# Designing an antibody Fv against a Devosiaceae histidine kinase

A glutamate held by the backbone of an antibody loop marks this site, a helical, largely acidic surface on a histidine kinase from Devosiaceae. Every structure and outcome here is a computed prediction, not a laboratory measurement.

Target sequence: MKPVTLPHPLYVQARGHLEQAIAVLSREPDAAPLIRLLDEAIDIAIELAHLPPSDITILRLTPSDEVRDKTGQE

Starting Fv: VH: EVQLQESGPGLVKPSETLSLTCTVSGFSVSTYGVSWVRQPPGKGLEWLGVMGLFGSAYYNSVFKSRLTISKDNSKNQVSLKLSSVTAADTAVYYCARIRSSGSILHYWGQGTLVTVSS VL: DIVLTQSPDSLAVSLGERATINCRASESLYAFDFNYLHWFQQKPGQPPKLLIYRASTRASGIPDRFSGSGSRTDFTLTISSLQAEDVAVYYCHQGATLPTTFGGGTKVEIK

Co-folded model of the target and the binder:
């Protein structure tokens, strides 16, 4: 049975700010590495928004796996 | 270099369990989600589900009663099990890296055909 | 679940002419300042290839003859000058809600 729970409002708000940052940067070709890191942060924020408040899993943020120049290809 | 590769038996008997593994490189399954998508021959694309960053799977409700997606972070692998298969489950099965924002599927495996036949 | 309806089911276009594919969503795909509608190209024996994401952003390496437009429920993929290598099936795909869903596809052929 799935609980009917609302996502954690701080992570939803944070995601919103991160998405806006990507929208601002999207017209700048040199921003691609930064946008890639913002996309990774957004993915984490989305999953954290849906965790129960007392069950926060250890956050895994591994930007070194994403340092390569792949940002223009997503 | 991002790569995904599906593996598993190409032939499965009706009523048995279809079992596939997606092995990835160039990224960690702890950093990106992985989705399973299938395509019956000559038909469109069907999204099956996703393995998230923290070990939770999300399923398309059409398949939820028969579908299990799991991962092994140390092997960088995501697995699919679909139980009680019928001929309708014959399809090419793809794994793809998914970005949670927008469910963007930029990198796909080459796919593996699974045939359900007596 | 969000249903995506593509039109037409198939079209034939002369080389160098414009191809236009429409995708209509049963609910708005707008959230967080983006429209989460994506376009894929698929050739026989190959996985789908991402062309356009978030309605209008070309994926890396995609020629600029491919463009996407639209918002909320109505979206268009345009191939401004069809090339022989563009013969394929095209799918729209929504990522606004789970389960993420695909349109039925549009087959593009040379006339």
């Amino acid at each position: 049975m799935k609980p009917v729970t609302l996502p954690h409002p701080l992570y939803v708000q944070a995601r919103g700010h991160l998405e806006q940052a990507i929208a601002v940067l999207s017209r700048e070709p040199d921003a691609a590495p930064l946008i890639r890191l913002l996309d990774e942060a957004i993915d984490i924020a989305i999953e954290l928004a849906h965790l129960p408040p007392s069950d926060i899993t250890i956050l895994r943020l591994t930007p070194s796996d994403e340092v390569r120049d792949k940002t223009g290809q997503e | 270099e991002v790569q995904l590769q599906e593996s598993g038996p190409g032939l499965v008997k009706p009523s048995e369990t279809l079992s596939l593994t997606c092995t990835v490189s160039g990224f960690s399954v702890s950093t990106y989600g992985v989705s399973w998508v299938r395509q019956p021959p000559g038909k469109g694309l069907e999204w099956l589900g996703v393995m998230g960053l923290f070990g939770s799977a999300y399923y398309n409700s059409v398949f939820k009663s028969r579908l299990t997606i799991s991962k092994d972070n140390s092997k960088n692998q995501v697995s699919l099990k679909l139980s009680s298969v019928t001929a309708a489950d014959t399809a090419v099965y793809y794994c793809a890296r998914i970005r949670s924002s927008g469910s963007i599927l930029h990198y796909w495996g080459q796919g593996t055909l699974v045939t359900v036949s007596s | 679940d969000i249903v995506l309806t593509q039109s037409p089911d198939s079209l034939a276009v002369s080389l160098g002419e414009r191809a236009t594919i429409n995708c209509r969503a049963s609910e708005s795909l707008y959230a967080f300042d983006f429209n989460y509608l994506h376009w894929f190209q698929q050739k026989p024996g190959q996985p789908p290839k991402l062309l356009i994401y978030r309605a209008s952003t070309r994926a890396s390496g995609i020629p600029d003859r491919f463009s996407g437009s639209g918002s909320r429920t109505d979206f268009t993929l345009t191939i401004s000058s069809l090339q022989a290598e563009d013969v394929a099936v095209y799918y729209c795909h929504q990522g606004a809600t789970l389960p993420t869903t695909f349109g039925g596809g549009t087959k593009v052929e040379i006339k």

HC and LC denote the antibody's heavy and light chains, each numbered sequentially; residues without either prefix belong to the target. Each design modifies the parent sequence, the best one so far.

## Design 1

With HC S28→G, LC F32→P and LC F34→G applied, predicted binding is reduced. In the parent sequence, LC F32 lies against V12, R15, G16 and E19, and LC F34 against E19 and A23, while HC S28 has no stable contact. The variant cannot be placed reliably, plausibly because CDR-L1 loses much of its packing surface. The substitutions are dropped.

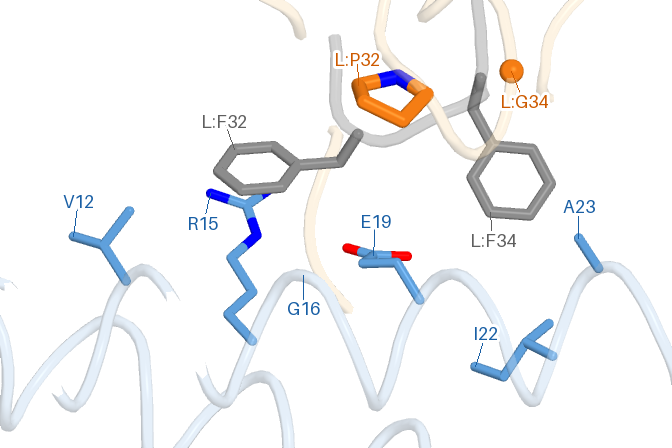
LC F32→P and LC F34→G, overlaid on the parent pose near R15, G16, E19 and A23, with old side chains gray, new ones orange and target residues blue. Only one of the repeated predictions is pictured each time, with dashes for its possible hydrogen bonds; the discussion ignores those that don't recur across predictions.

## Design 2

As a result of HC T31→I and HC Y32→H, predicted affinity decreases. Before the change, HC T31 in CDR-H1 rests on E40 and HC Y32 grazes D43; afterwards, no dependable pose emerges. Isoleucine may suit this acidic patch less than a small polar residue, but the effects cannot be separated. The parent sequence stays.

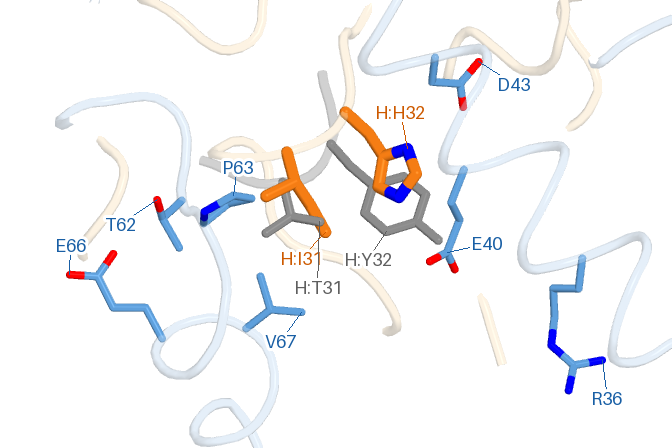
HC T31→I and HC Y32→H, with target R36, E40 and D43.

## Design 3

The HC R97→E, LC Y36→R variant is predicted to bind less strongly than the parent sequence. It replaces a tyrosine that hydrogen-bonds to E19 and reverses a charge at the base of CDR-H3, where HC R97 has no lasting target contact. The resulting pose is uncertain, so contacts cannot show which substitution is responsible. Neither is kept.

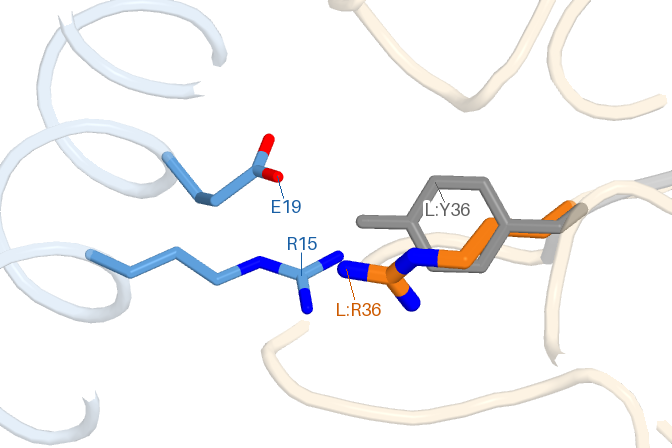
LC Y36→R, overlaid on the parent pose beside R15 and E19.

## Design 4

With LC F32→L applied, modelled binding is reduced. Leucine preserves hydrophobicity but removes the ring covering V12, R15, G16 and E19, and the variant finds no convincing pose. A flat aromatic face probably fits the helix better here, where G16 has no side chain. Phenylalanine stays.

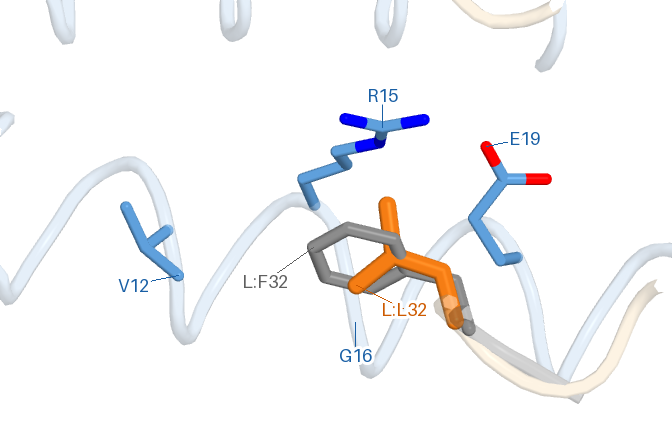
LC F32→L, overlaid on the parent pose by V12, R15, G16 and E19.

## Design 5

As a result of HC S100→Y and LC A31→D, predicted affinity increases. The CDR-H3 tyrosine keeps serine's backbone hydrogen bond to D43 and its packing against D43 and I46, and also reaches E47, with both packing and a hydrogen bond. The pose shifts, bringing HC Y58 onto E47 and taking LC F32 off E19. LC position 31 has no stable contact before or after, so tyrosine's reach offers a plausible, unproven explanation. Both substitutions carry forward.

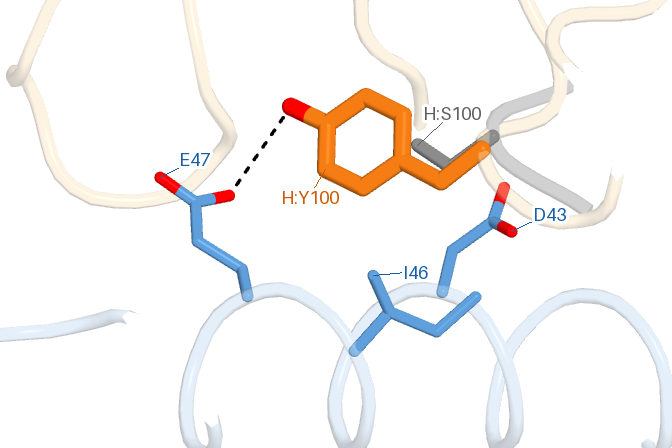
HC S100→Y, with target D43, I46 and E47.

## Design 6

The HC Y32→A, HC R99→G, HC S101→N variant is expected to bind far less strongly than the parent sequence. There, HC Y32 hydrogen-bonds to E40, HC R99 forms salt bridges with E19 and D39, and HC S101 hydrogen-bonds to R15, E19 and, through its backbone, D43. Disrupting this polar network probably explains why no reliable pose remains. The design is discarded.

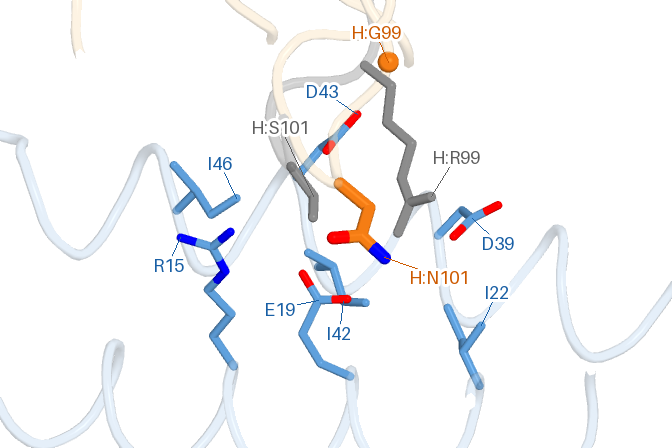
HC R99→G and HC S101→N, overlaid on the parent pose near R15, E19, D39 and D43.

## Design 7

With HC F54→L and HC I98→F applied, predicted binding is enhanced. The CDR-H2 leucine retains packing against E47 and L48, adds I44, and makes a backbone hydrogen bond to E47. HC position 98 only brushes D43 either way. In the shifted pose, HC S56 hydrogen-bonds to E47 and HC R99 pairs with D43, while HC Y32 leaves E40 and HC Y58 loses its bond to E47. The smaller leucine may let the loop settle closer, though it is not tested alone. Both substitutions are kept.

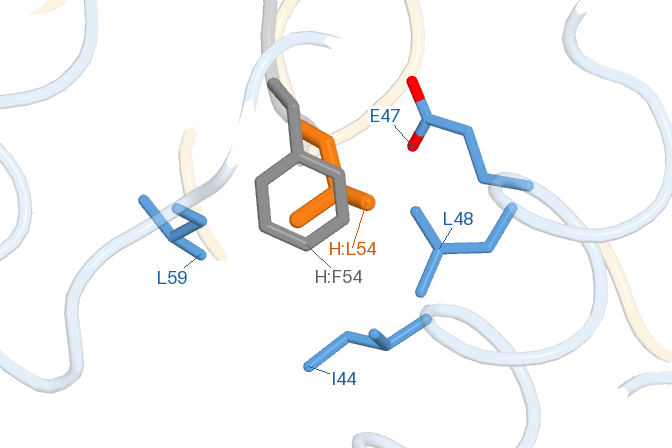
HC F54→L near I44, E47 and L48, with the old binder overlaid on the new pose.

## Design 8

As a result of HC G52→F, HC I104→P and LC D33→A, computed affinity increases. Where glycine scarcely reaches E47, HC F52 lies against I46 and E47. LC A33 settles on E19 and Q20, whereas aspartate only skims Q20. HC position 104 remains without stable contact.

The pose moves: HC L53 gains E40, HC Y58 gains H50, and HC R99 packs against D43 but loses its D39 salt bridge. HC Y100 stops packing against D43 and E47. Filling a gap and removing an acid near E19 could each help, and all three substitutions enter the parent sequence.

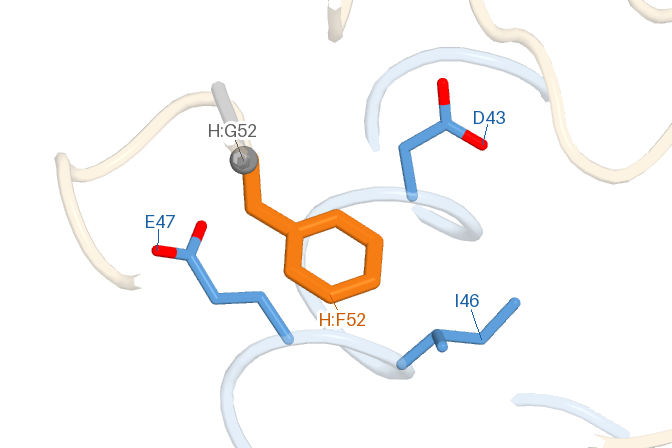
HC G52→F, with target D43, I46 and E47.

## Design 9

The HC L53→K, HC G102→A variant is predicted to bind about as strongly as the parent sequence. Lysine keeps leucine's packing against D43 and I44, presumably through its aliphatic stem. It hydrogen-bonds to the backbone of E40 but gives up packing there and the backbone bond to E47. HC position 102 still only grazes D39. Some packing by HC T31, HC L54 and LC F32 is also lost, and the design is not adopted.

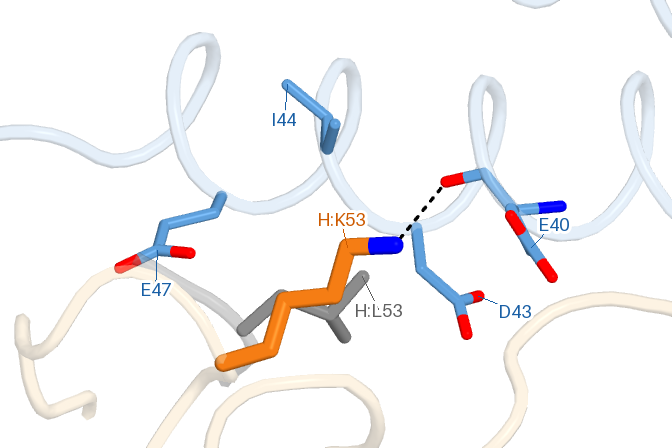
HC L53→K, with target E40, D43, I44 and E47.

## Design 10

With HC S56→P applied, predicted binding is greatly reduced. This CDR-H2 serine rests against E47 and hydrogen-bonds to it through both backbone and side chain. Proline has neither an amide hydrogen nor a hydroxyl, and it constrains the loop, which likely explains why the variant cannot be placed with confidence. Serine stays.

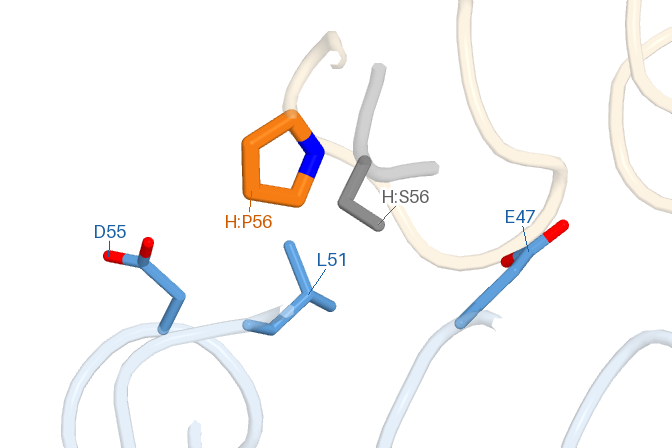
HC S56→P, with target E47, L51 and D55.

## Design 11

As a result of LC Y36→K, modelled affinity increases. Tyrosine's hydrogen bond and packing with E19 give way to a salt bridge, which apparently outweighs having a positive charge close to R15. HC S101 gains packing against E19, and LC F32 trades V12 and R15 for Q20. The arginine in design 3 is also positive, but comes with another substitution and a different parent sequence, so the two are not directly comparable. Lysine carries forward.

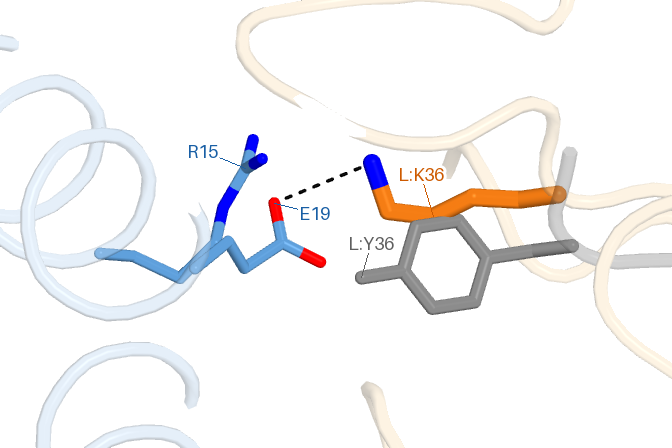
LC Y36→K, with target R15 and E19.

## Design 12

The HC R99→Y, LC F34→L variant is expected to bind far less strongly than the parent sequence. Tyrosine hydrogen-bonds to E19 but forfeits arginine's D43 salt bridge and its packing against D39 and D43. LC L34 keeps E19 while losing I22 and A23. As the pose shifts, HC L53 loses its backbone bond to E47, and HC Y100 leaves R15 and I46. Lost charge pairing and lost packing may both contribute. Neither substitution is kept.

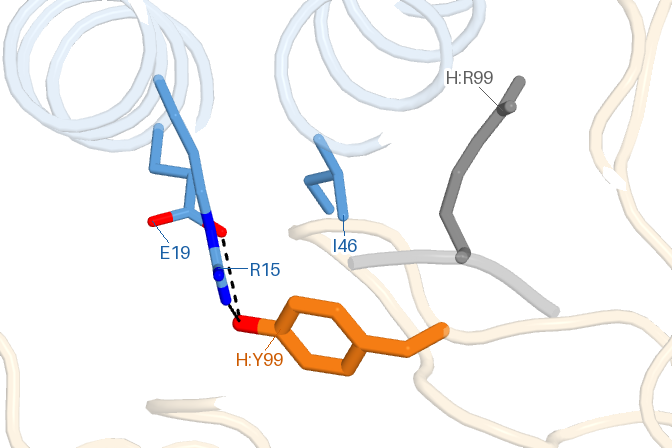
HC R99→Y near R15, E19 and I46, with the old binder overlaid on the new pose.

## Design 13

With HC Y58→T, HC F98→Q and LC D31→N applied, predicted binding is sharply reduced. In the parent sequence, LC D31 now forms a salt bridge with R15 despite lying near E19, HC Y58 leans on H50, and HC F98 just brushes D43. Neutral asparagine cannot form that bridge, and threonine may be too short for H50, but without a trustworthy pose the cause remains open. The parent sequence stands.

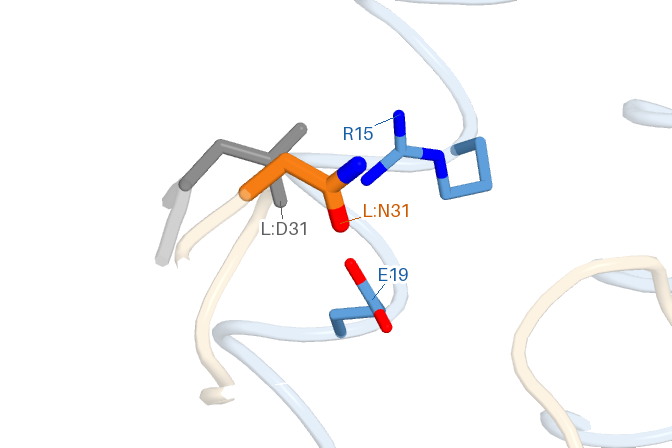
LC D31→N, overlaid on the parent pose beside R15 and E19.

## Design 14

As a result of HC Y100→L and LC F34→L, computed affinity decreases steeply. HC L100 retains I46 and the backbone bond to D43 but loses R15 and I42. LC L34 hardly reaches E19 and abandons I22 and A23. HC S101 switches from E19 to D39, HC R99 gains E40, and LC F32 loses a backbone bond to Q20. Leucine seems too small to replace one or both rings, and the design is dropped.

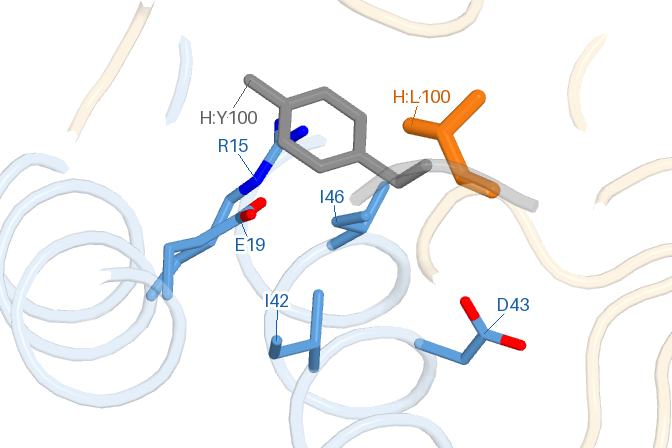
HC Y100→L, with target R15, I42, D43 and I46.

## Design 15

The HC V29→L, HC Y100→K, LC D31→G variant is predicted to bind far less strongly than the parent sequence. Lysine keeps R15, I46 and the backbone bond to D43 but loses I42, while glycine removes the salt bridge to R15. HC position 29 has no stable contact either way. The pose shifts, HC S101 again leaves E19 for D39, and HC R99 gains E40. Adding a positive charge beside R15 while removing its acidic partner is plausibly costly. None of the substitutions is kept.

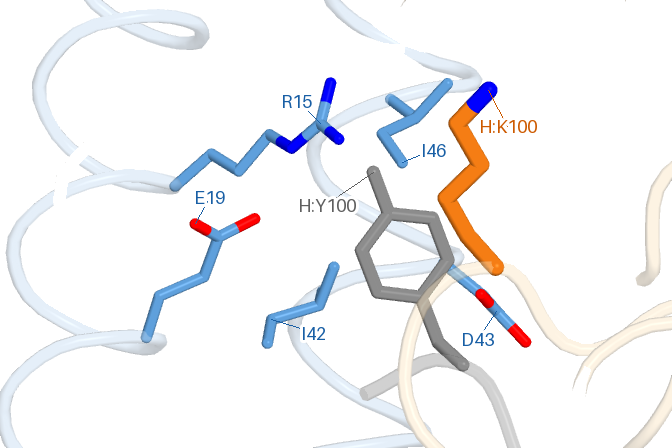
HC Y100→K, with target R15, I42, D43 and I46.

## What the predictions favor

Design 11 is the best overall, with a confidently modelled interface and far better predicted binding than the start. It carries HC G52→F, HC F54→L, HC I98→F, HC S100→Y, HC I104→P, LC A31→D, LC D33→A and LC Y36→K.

Final Fv: VH: EVQLQESGPGLVKPSETLSLTCTVSGFSVSTYGVSWVRQPPGKGLEWLGVMFLLGSAYYNSVFKSRLTISKDNSKNQVSLKLSSVTAADTAVYYCARFRYSGSPLHYWGQGTLVTVSS VL: DIVLTQSPDSLAVSLGERATINCRASESLYDFAFNKLHWFQQKPGQPPKLLIYRASTRASGIPDRFSGSGSRTDFTLTISSLQAEDVAVYYCHQGATLPTTFGGGTKVEIK

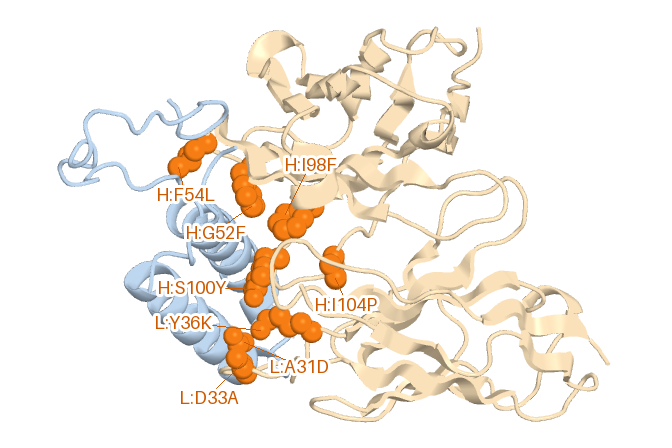
The final complex, with the target pale blue, the binder pale orange and side chains that differ from the start as orange spheres.

Around E47, the predictions favor backbone hydrogen bonds from HC positions 53 to 56, with serine at HC 56. Hydrophobic HC F52, HC L53 and HC L54 cover neighboring I44, I46 and L48, although lysine appears tolerated at HC 53. HC Y58 and LC L98 meet H50.

Elsewhere they favor complementary charges: HC R99 for D43, LC K36 for E19 and LC D31 for R15. Small residues, HC S101 and LC A33, fit beside E19. Aromatic rings supply packing, with HC Y100 on R15, I42 and I46, LC F32 on G16 and Q20, and LC F34 on E19, I22 and A23.

Only HC 56, LC 32 and LC 36 are tested singly, so the other preferences are less certain. On this evidence, the changes to avoid are proline at HC 56, aliphatic or smaller replacements for those aromatic rings, and removal of the charged partners of D43 and R15.